Mutating a minibinder against a PriCT-2 domain protein

The binder covered a mostly helical surface of a PriCT-2 domain-containing protein from Alistipes ihumii, where aromatic and aliphatic side chains lay among charged ones.

The target sequence, possibly a single domain of the protein: MMYTDEISNEIRDASFLPKKKITEHKTMNPEYCFSLVETLVDELRKRKANIAENRSDRYAIGCSLASELKERGRAFFHTVSSLSAKYDARKCNRQYDRCLIHCDRYTLDTFFRYCKEAWLRW

The starting minibinder, 91 residues long: NSEDEEEVEKFKRILARFFSGEPVDEEEVFVLALRYIARFAKSLDEMKEFFKGYSKEQREKFTKLFKRYGDRAGERDAVFVQLVLRALREL

Structure prediction before any mutation:
């Protein structure tokens, strides 16, 4: 018993192995994804965390939201974009319209990655 | 619905064992907790209210659980795990 535990501790650090994911897209459905985005957008707003200041970041976020949320993502895109002093509602709408057309290579993973980066610094 | 009720009851049973120190599959506890919290707590404030229903010792067990398994969560769940850990810390 004790020898097995000691050998396990001495053999290798798990940092050399690919980490096994224990949650997958299978646990996420459209309603769960919408609720998760809703929670994250609300937290971004409350913290005034402007993840969409740069034009390229804003476009990637918009395409990410549009890819899976379609028109339901428009209000979220406005909330996220409104944290910038450069925000203009008409321009934001036109940008989201373009995202709806050009989002075919995106998923919500992009939006979640931007949120993760904002919170990893805390 | 009956599937949601079954999942909630399964979570309650395994959670009771987890808190009592009985053998449990901690990965299963983590997954069930993640799904339950995400379903019913739609903000950081609601997450804090969820955790206020538990003792300090129980919240510490949740913190250890989420720290241990959180870096193995899928990409879509990773930021949510960070929100959970923040809620636990800010209580």
């Amino acid at each position: 018993m004790m020898y097995t535990d000691e050998i396990s501790n001495e053999i290798r650090d798990a940092s050399f192995l690919p980490k096994k994911k224990i949650t997958e897209h299978k646990t996420m459905n459209p309603e769960y994804c919408f609720s998760l985005v809703e929670t994250l957008v609300d937290e971004l707003r409350k913290r005034k965390a402007n993840i969409a200041e740069n034009r390229s970041d804003r476009y990637a976020i918009g395409c990410s939201l549009a890819s899976e949320l379609k028109e339901r993502g428009r209000a979220f895109f406005h909330t996220v974009s409104s944290l910038s002093a450069k925000y203009d509602a008409r321009k934001c709408n036109r940008q989201y319209d373009r995202c709806l057309i050009h989002c075919d290579r995106y998923t919500l993973d992009t939006f979640f990655r931007y949120c993760k980066e904002a919170w990893l610094r805390w | 619905n009956s599937e949601d009720e079954e999942e909630v009851e399964k979570f309650k049973r395994i959670l009771a064992r987890f808190f009592s120190g009985e053998p449990v599959d901690e990965e299963e506890v983590f997954v069930l907790a993640l799904r339950y919290i995400a379903r019913f707590a739609k903000s950081l404030d609601e997450m804090k209210e969820f955790f206020k229903g538990y003792s300090k010792e129980q919240r510490e067990k949740f913190t250890k659980l989420f720290k241990r398994y959180g870096d193995r969560a899928g990409e879509r769940d990773a930021v949510f795990v960070q929100l959970v850990l923040r809620a636990l810390r800010e209580l």

All structures here were predicted, and every outcome came from a model's score for the interface, with no experiment to confirm it. Each variant was made from the best design so far, called the reference, and compared with it. Mutated positions always belong to the binder.

1. D to S at position 71 replaced a helix 4 aspartate that formed a salt bridge with target K19. Predicted affinity was essentially unchanged, and the reference stayed. The variant could not be placed reliably on the target, but the tie suggested that this bridge contributed little.

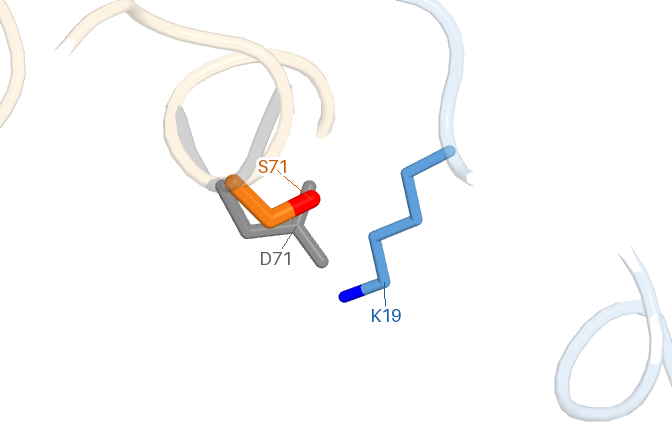
D to S at position 71, overlaid on the reference pose, with the old side chain gray, the new one orange and target K19 blue. Each close-up shows one of several predicted models, with close polar atoms joined by dashes; the text counts only contacts that most of the models share.

2. F to L at position 80, in helix 5, exchanged a ring that rested against target L36. The two designs scored about level, so phenylalanine remained. Leucine still reached L36, suggesting that either hydrophobic side chain could supply this contact.

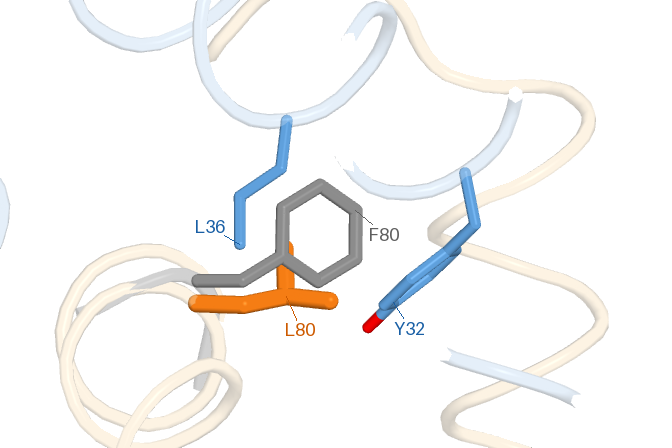
F to L at position 80, with target Y32 and L36.

3. R to A at position 76 came together with V to M at position 79. The arginine had touched target H25, M28 and F112 and formed salt bridges with E68 and D109, while the valine lay against target L40, K116 and W119. Predicted affinity rose, and this became the reference. Alanine kept M28 and F112, and methionine added target C115 to valine's contacts. Better nonpolar packing may have outweighed the lost bridges, although neither mutation was tested alone.

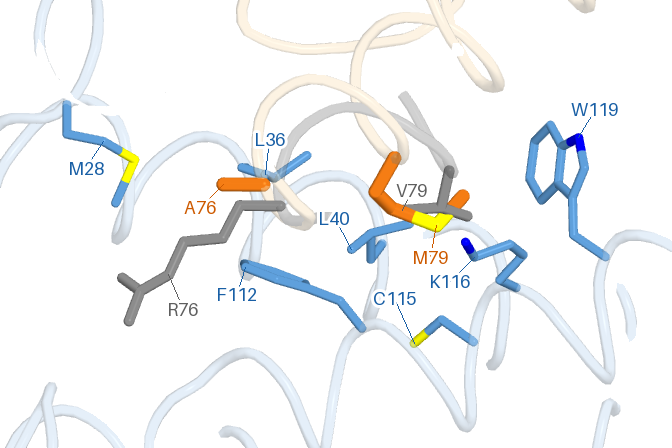
R to A at position 76 and V to M at position 79, with target M28, L40, F112, C115, K116 and W119.

4. D to S at position 77 shortened a helix 5 residue that hydrogen bonded to target T23, T27 and Y32. The variant was inferior by the score and was dropped. No dependable pose emerged, but a short, neutral serine probably could not replace a carboxylate accepting bonds from several hydroxyl groups.

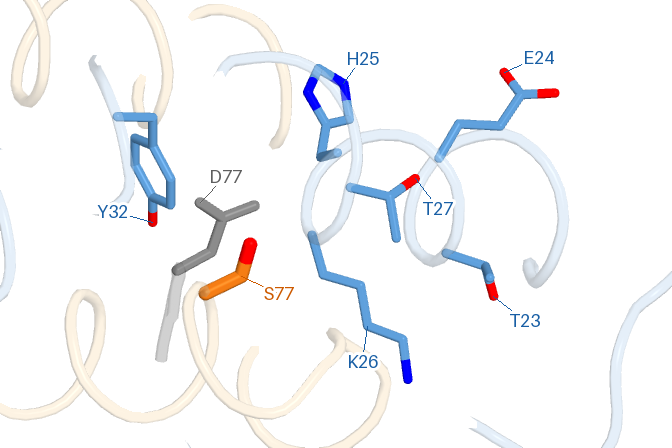
D to S at position 77, with target T23, T27 and Y32.

5. A to E at position 76 put a charge where alanine touched target M28 and F112. Predicted affinity fell sharply, and the binder's placement was uncertain. Fitting a longer, acidic side chain against these nonpolar residues would likely cause crowding and strip water from the charge.

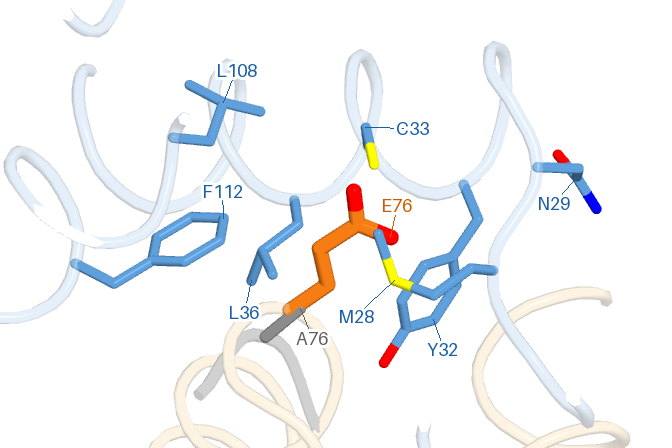
A to E at position 76, overlaid on the reference pose, with target M28, Y32, L36 and F112.

6. D to I at position 71 changed a residue that by now had no stable contact with the target. This variant proved inferior by the score and gave no trustworthy pose. Contacts did not explain the loss. Since serine had been tolerated earlier, the bulkier, branched isoleucine may have suited this part of helix 4 poorly.

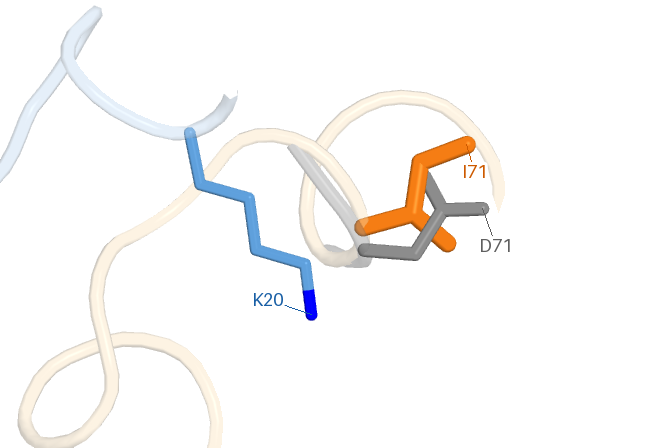
D to I at position 71, overlaid on the reference pose, with target K20.

7. L to F at position 83 enlarged a helix 5 side chain nestled against target T39, L40 and W119. Predicted affinity fell, so leucine stayed. The model did not settle on a binding arrangement, possibly because the rigid ring did not fit the space that leucine filled.

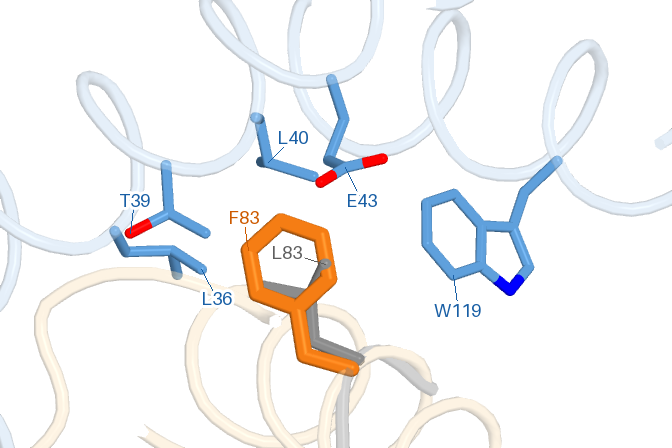
L to F at position 83, overlaid on the reference pose, with target T39, L40 and W119.

8. E to L at position 75 removed a helix 5 glutamate that lay against target D109 and formed a salt bridge with target K116. The result was superior by the score and was carried forward. Leucine contacted target D109, F112 and R113, while binder R86 gained a hydrogen bond to the backbone of target W122. Extra packing and relief from two adjacent acids plausibly more than paid for the bridge.

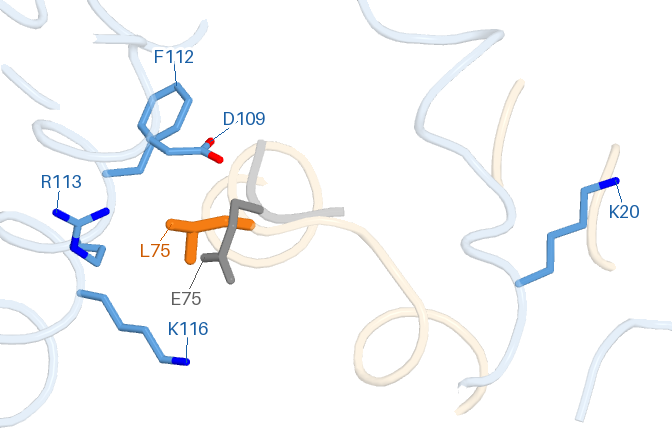
E to L at position 75, with target D109, F112, R113 and K116.

9. R to L at position 86 replaced that arginine, which also leaned on target W119 and W122 and sat near the positive target R47. Predicted affinity rose, giving a new reference. Leucine gave up the hydrogen bond but kept both tryptophan contacts, so removing charge repulsion was a likely benefit. Contacts also changed elsewhere, with binder R35 and A38 losing theirs, which made the cause less certain.

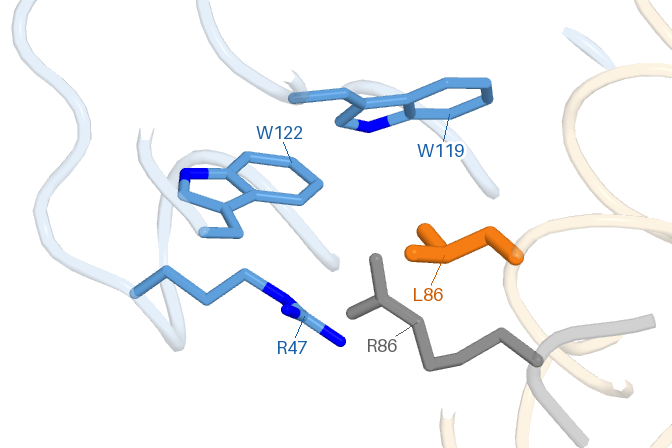
R to L at position 86, with target R47, W119 and W122.

10. G to S at position 74 added a side chain in the loop before helix 5, where glycine only grazed target T23 and K26. By the score, the variant was inferior. The binder shifted, and serine found no lasting partner. The loop may have needed backbone angles that glycine adopts more easily.

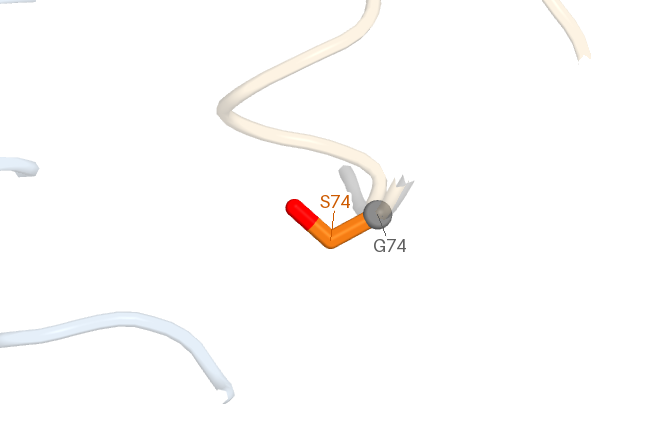
G to S at position 74, with the old binder overlaid on the new pose.

11. L to A at position 44 trimmed a helix 3 residue that lay against target E43. A large fall in predicted affinity followed. Alanine hardly reached E43, suggesting that this position needed a longer side chain to span the gap to the target.

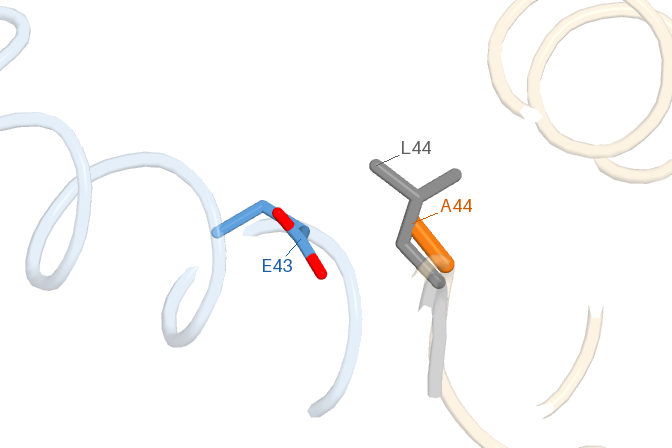
L to A at position 44, with target E43 and the old binder overlaid on the new pose.

12. A to P at position 76 altered a residue that, in the current reference, touched target Y32. Proline was inferior by the score. It contacted target Y32 and C33, but the binder moved. Its ring may have distorted the early part of helix 5 or changed how the helix sat, offsetting the added contact.

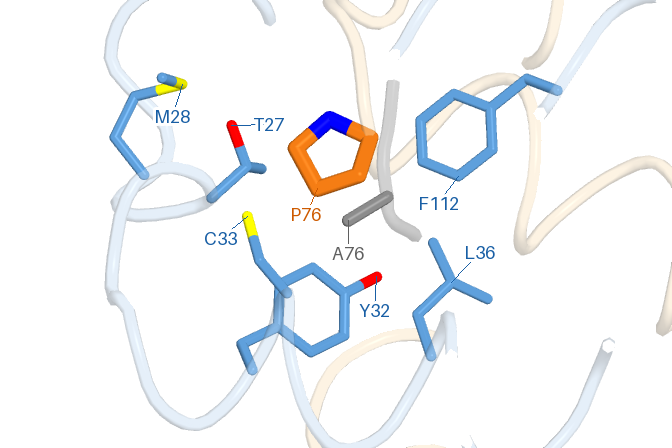
A to P at position 76, with target M28, Y32, C33 and F112.

13. A to P at position 73 changed a loop residue in faint contact with target I22 and T23. Predicted affinity fell steeply. The pose changed, and proline made no persistent contact. As at position 74, restricting the loop's backbone was a plausible cause.

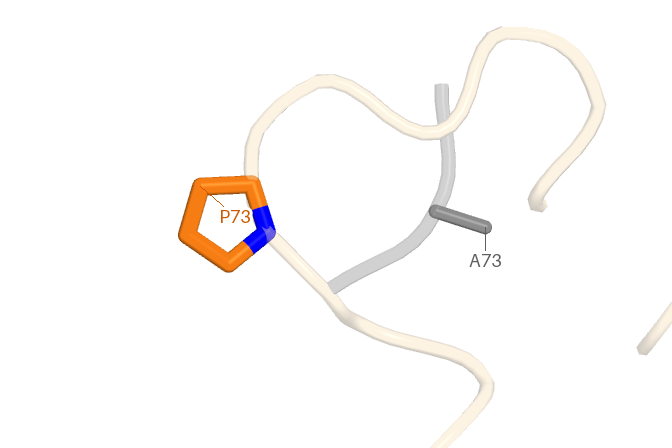
A to P at position 73, with the old binder overlaid on the new pose.

14. E to W at position 90 swapped out the helix 5 glutamate that formed a salt bridge with target R47. The variant was far inferior by the score and could not be positioned with confidence. Losing the charge pair probably mattered, though the bulk of tryptophan could also have contributed.

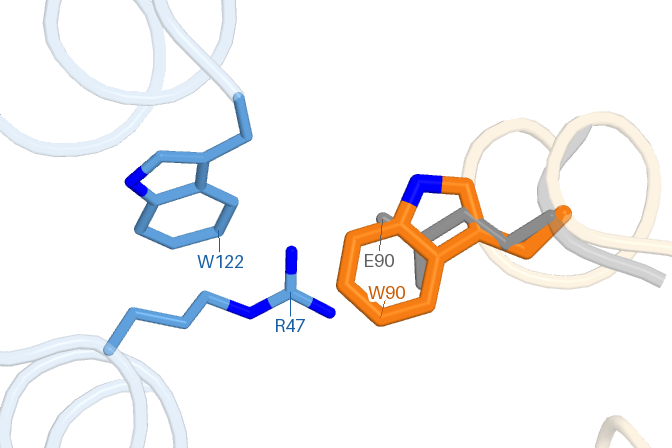
E to W at position 90, overlaid on the reference pose, with target R47 and W122.

15. M to K at position 47 introduced a charge in helix 3, where methionine had no consistent target contact. Predicted affinity rose, and the mutation was kept. Lysine had no consistent contact either, and binder L75 lost its contact with target F112, so the interface offered no explanation for the gain.

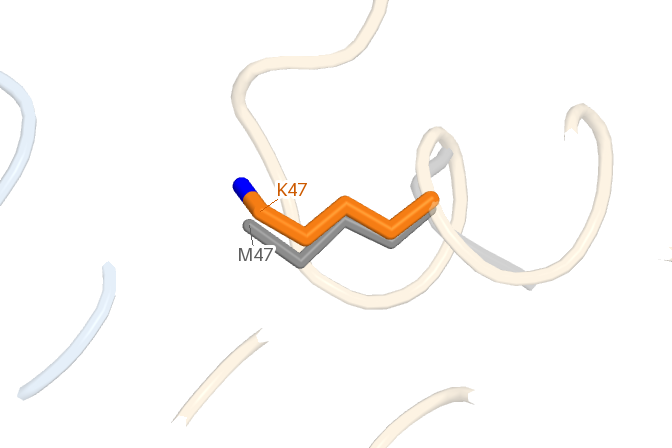
M to K at position 47, with the old binder overlaid on the new pose.

16. L to M at position 44 replaced the leucine resting on target E43. Superior by the score, this variant became the reference. Methionine reached target T39 as well as E43, and the binder shifted. Among other changes, binder L75 regained target F112 and binder Q82 hydrogen bonded to target W119, while the salt bridge from binder D45 to target K46 disappeared. Together with the alanine result, this suggested that reach mattered here.

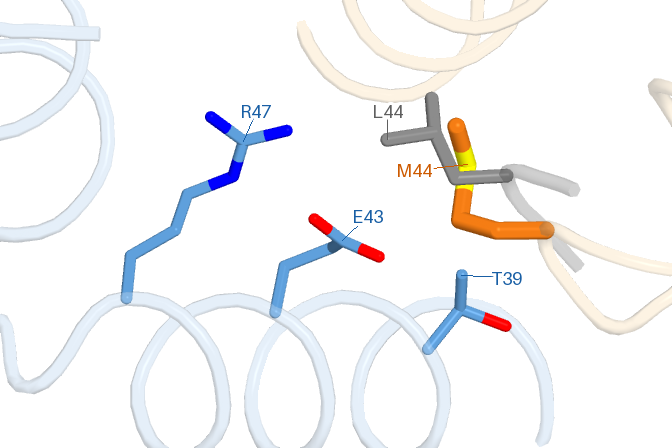
L to M at position 44, with target T39, E43 and R47.

17. R to L at position 72 changed a helix 4 arginine that no longer held any regular contact with the target. Predicted affinity stayed about the same, and the reference was retained. Leucine did touch target I22, but that contact apparently brought little net benefit.

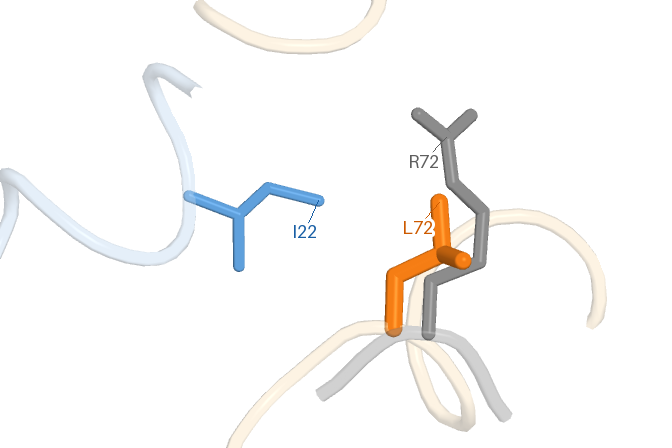
R to L at position 72, with target I22.

18. K to T at position 47 shortened the lysine, which now brushed target T39. The variant was inferior by the score, and by a wide margin. Threonine did not engage the target, and as the binder moved, its A38, M44 and M79 lost target Y32, T39 and C115, respectively. Threonine favors helices less than methionine or lysine does, so it may have acted indirectly by disturbing helix 3.

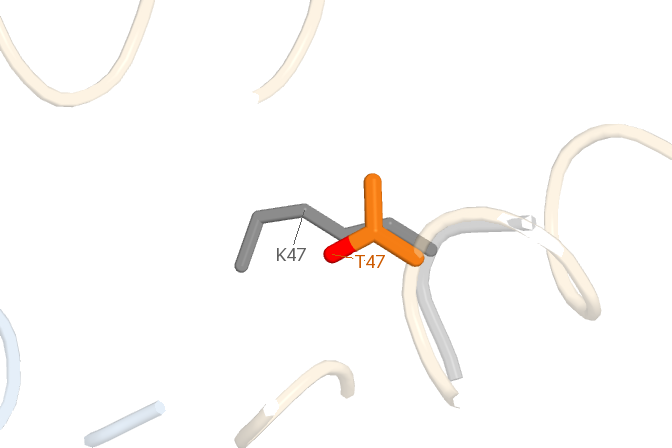
K to T at position 47, with the old binder overlaid on the new pose.

The best design overall was variant 16, which was far superior to the start by the score and had a confidently predicted interface. It carried L to M at position 44, M to K at position 47, E to L at position 75, R to A at position 76, V to M at position 79 and R to L at position 86.

Its sequence: NSEDEEEVEKFKRILARFFSGEPVDEEEVFVLALRYIARFAKSMDEKKEFFKGYSKEQREKFTKLFKRYGDRAGLADAMFVQLVLLALREL

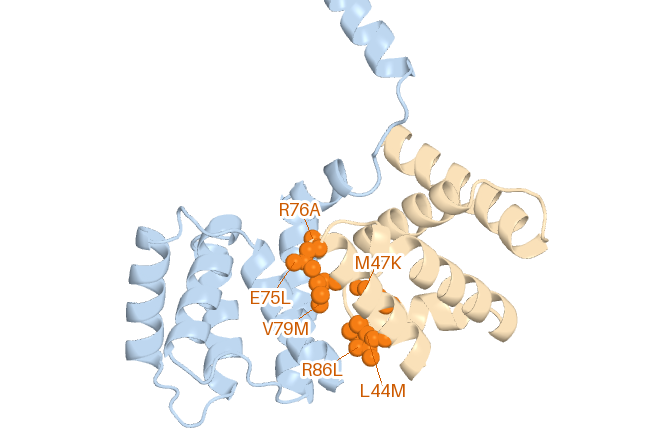
The final complex, with the target pale blue, the binder pale orange and the side chains that differ from the start as orange spheres.

Against this target, the predictions favored a largely hydrophobic face on binder helix 5. That meant leucine at 75 and a small alanine at 76 against target F112, and methionine at 79 among target L40, F112, C115 and K116, with the alanine and methionine gaining only as a tested pair. Further along, they favored phenylalanine or leucine at 80 on target L36, leucine at 83 against target L40 and W119, and an uncharged leucine at 86 beside target R47, W119 and W122.

Polar partners belonged at specific points: aspartate at 77 for target Y32 and glutamate at 90 for target R47. On helix 3, the predictions preferred a long, flexible methionine at 44 reaching target T39 and E43, and lysine at 47 for unclear reasons. They argued against glutamate or proline at 76, phenylalanine at 83, a short side chain at 44, threonine at 47, isoleucine at 71, and substitutions likely to stiffen the loop at 73 and 74.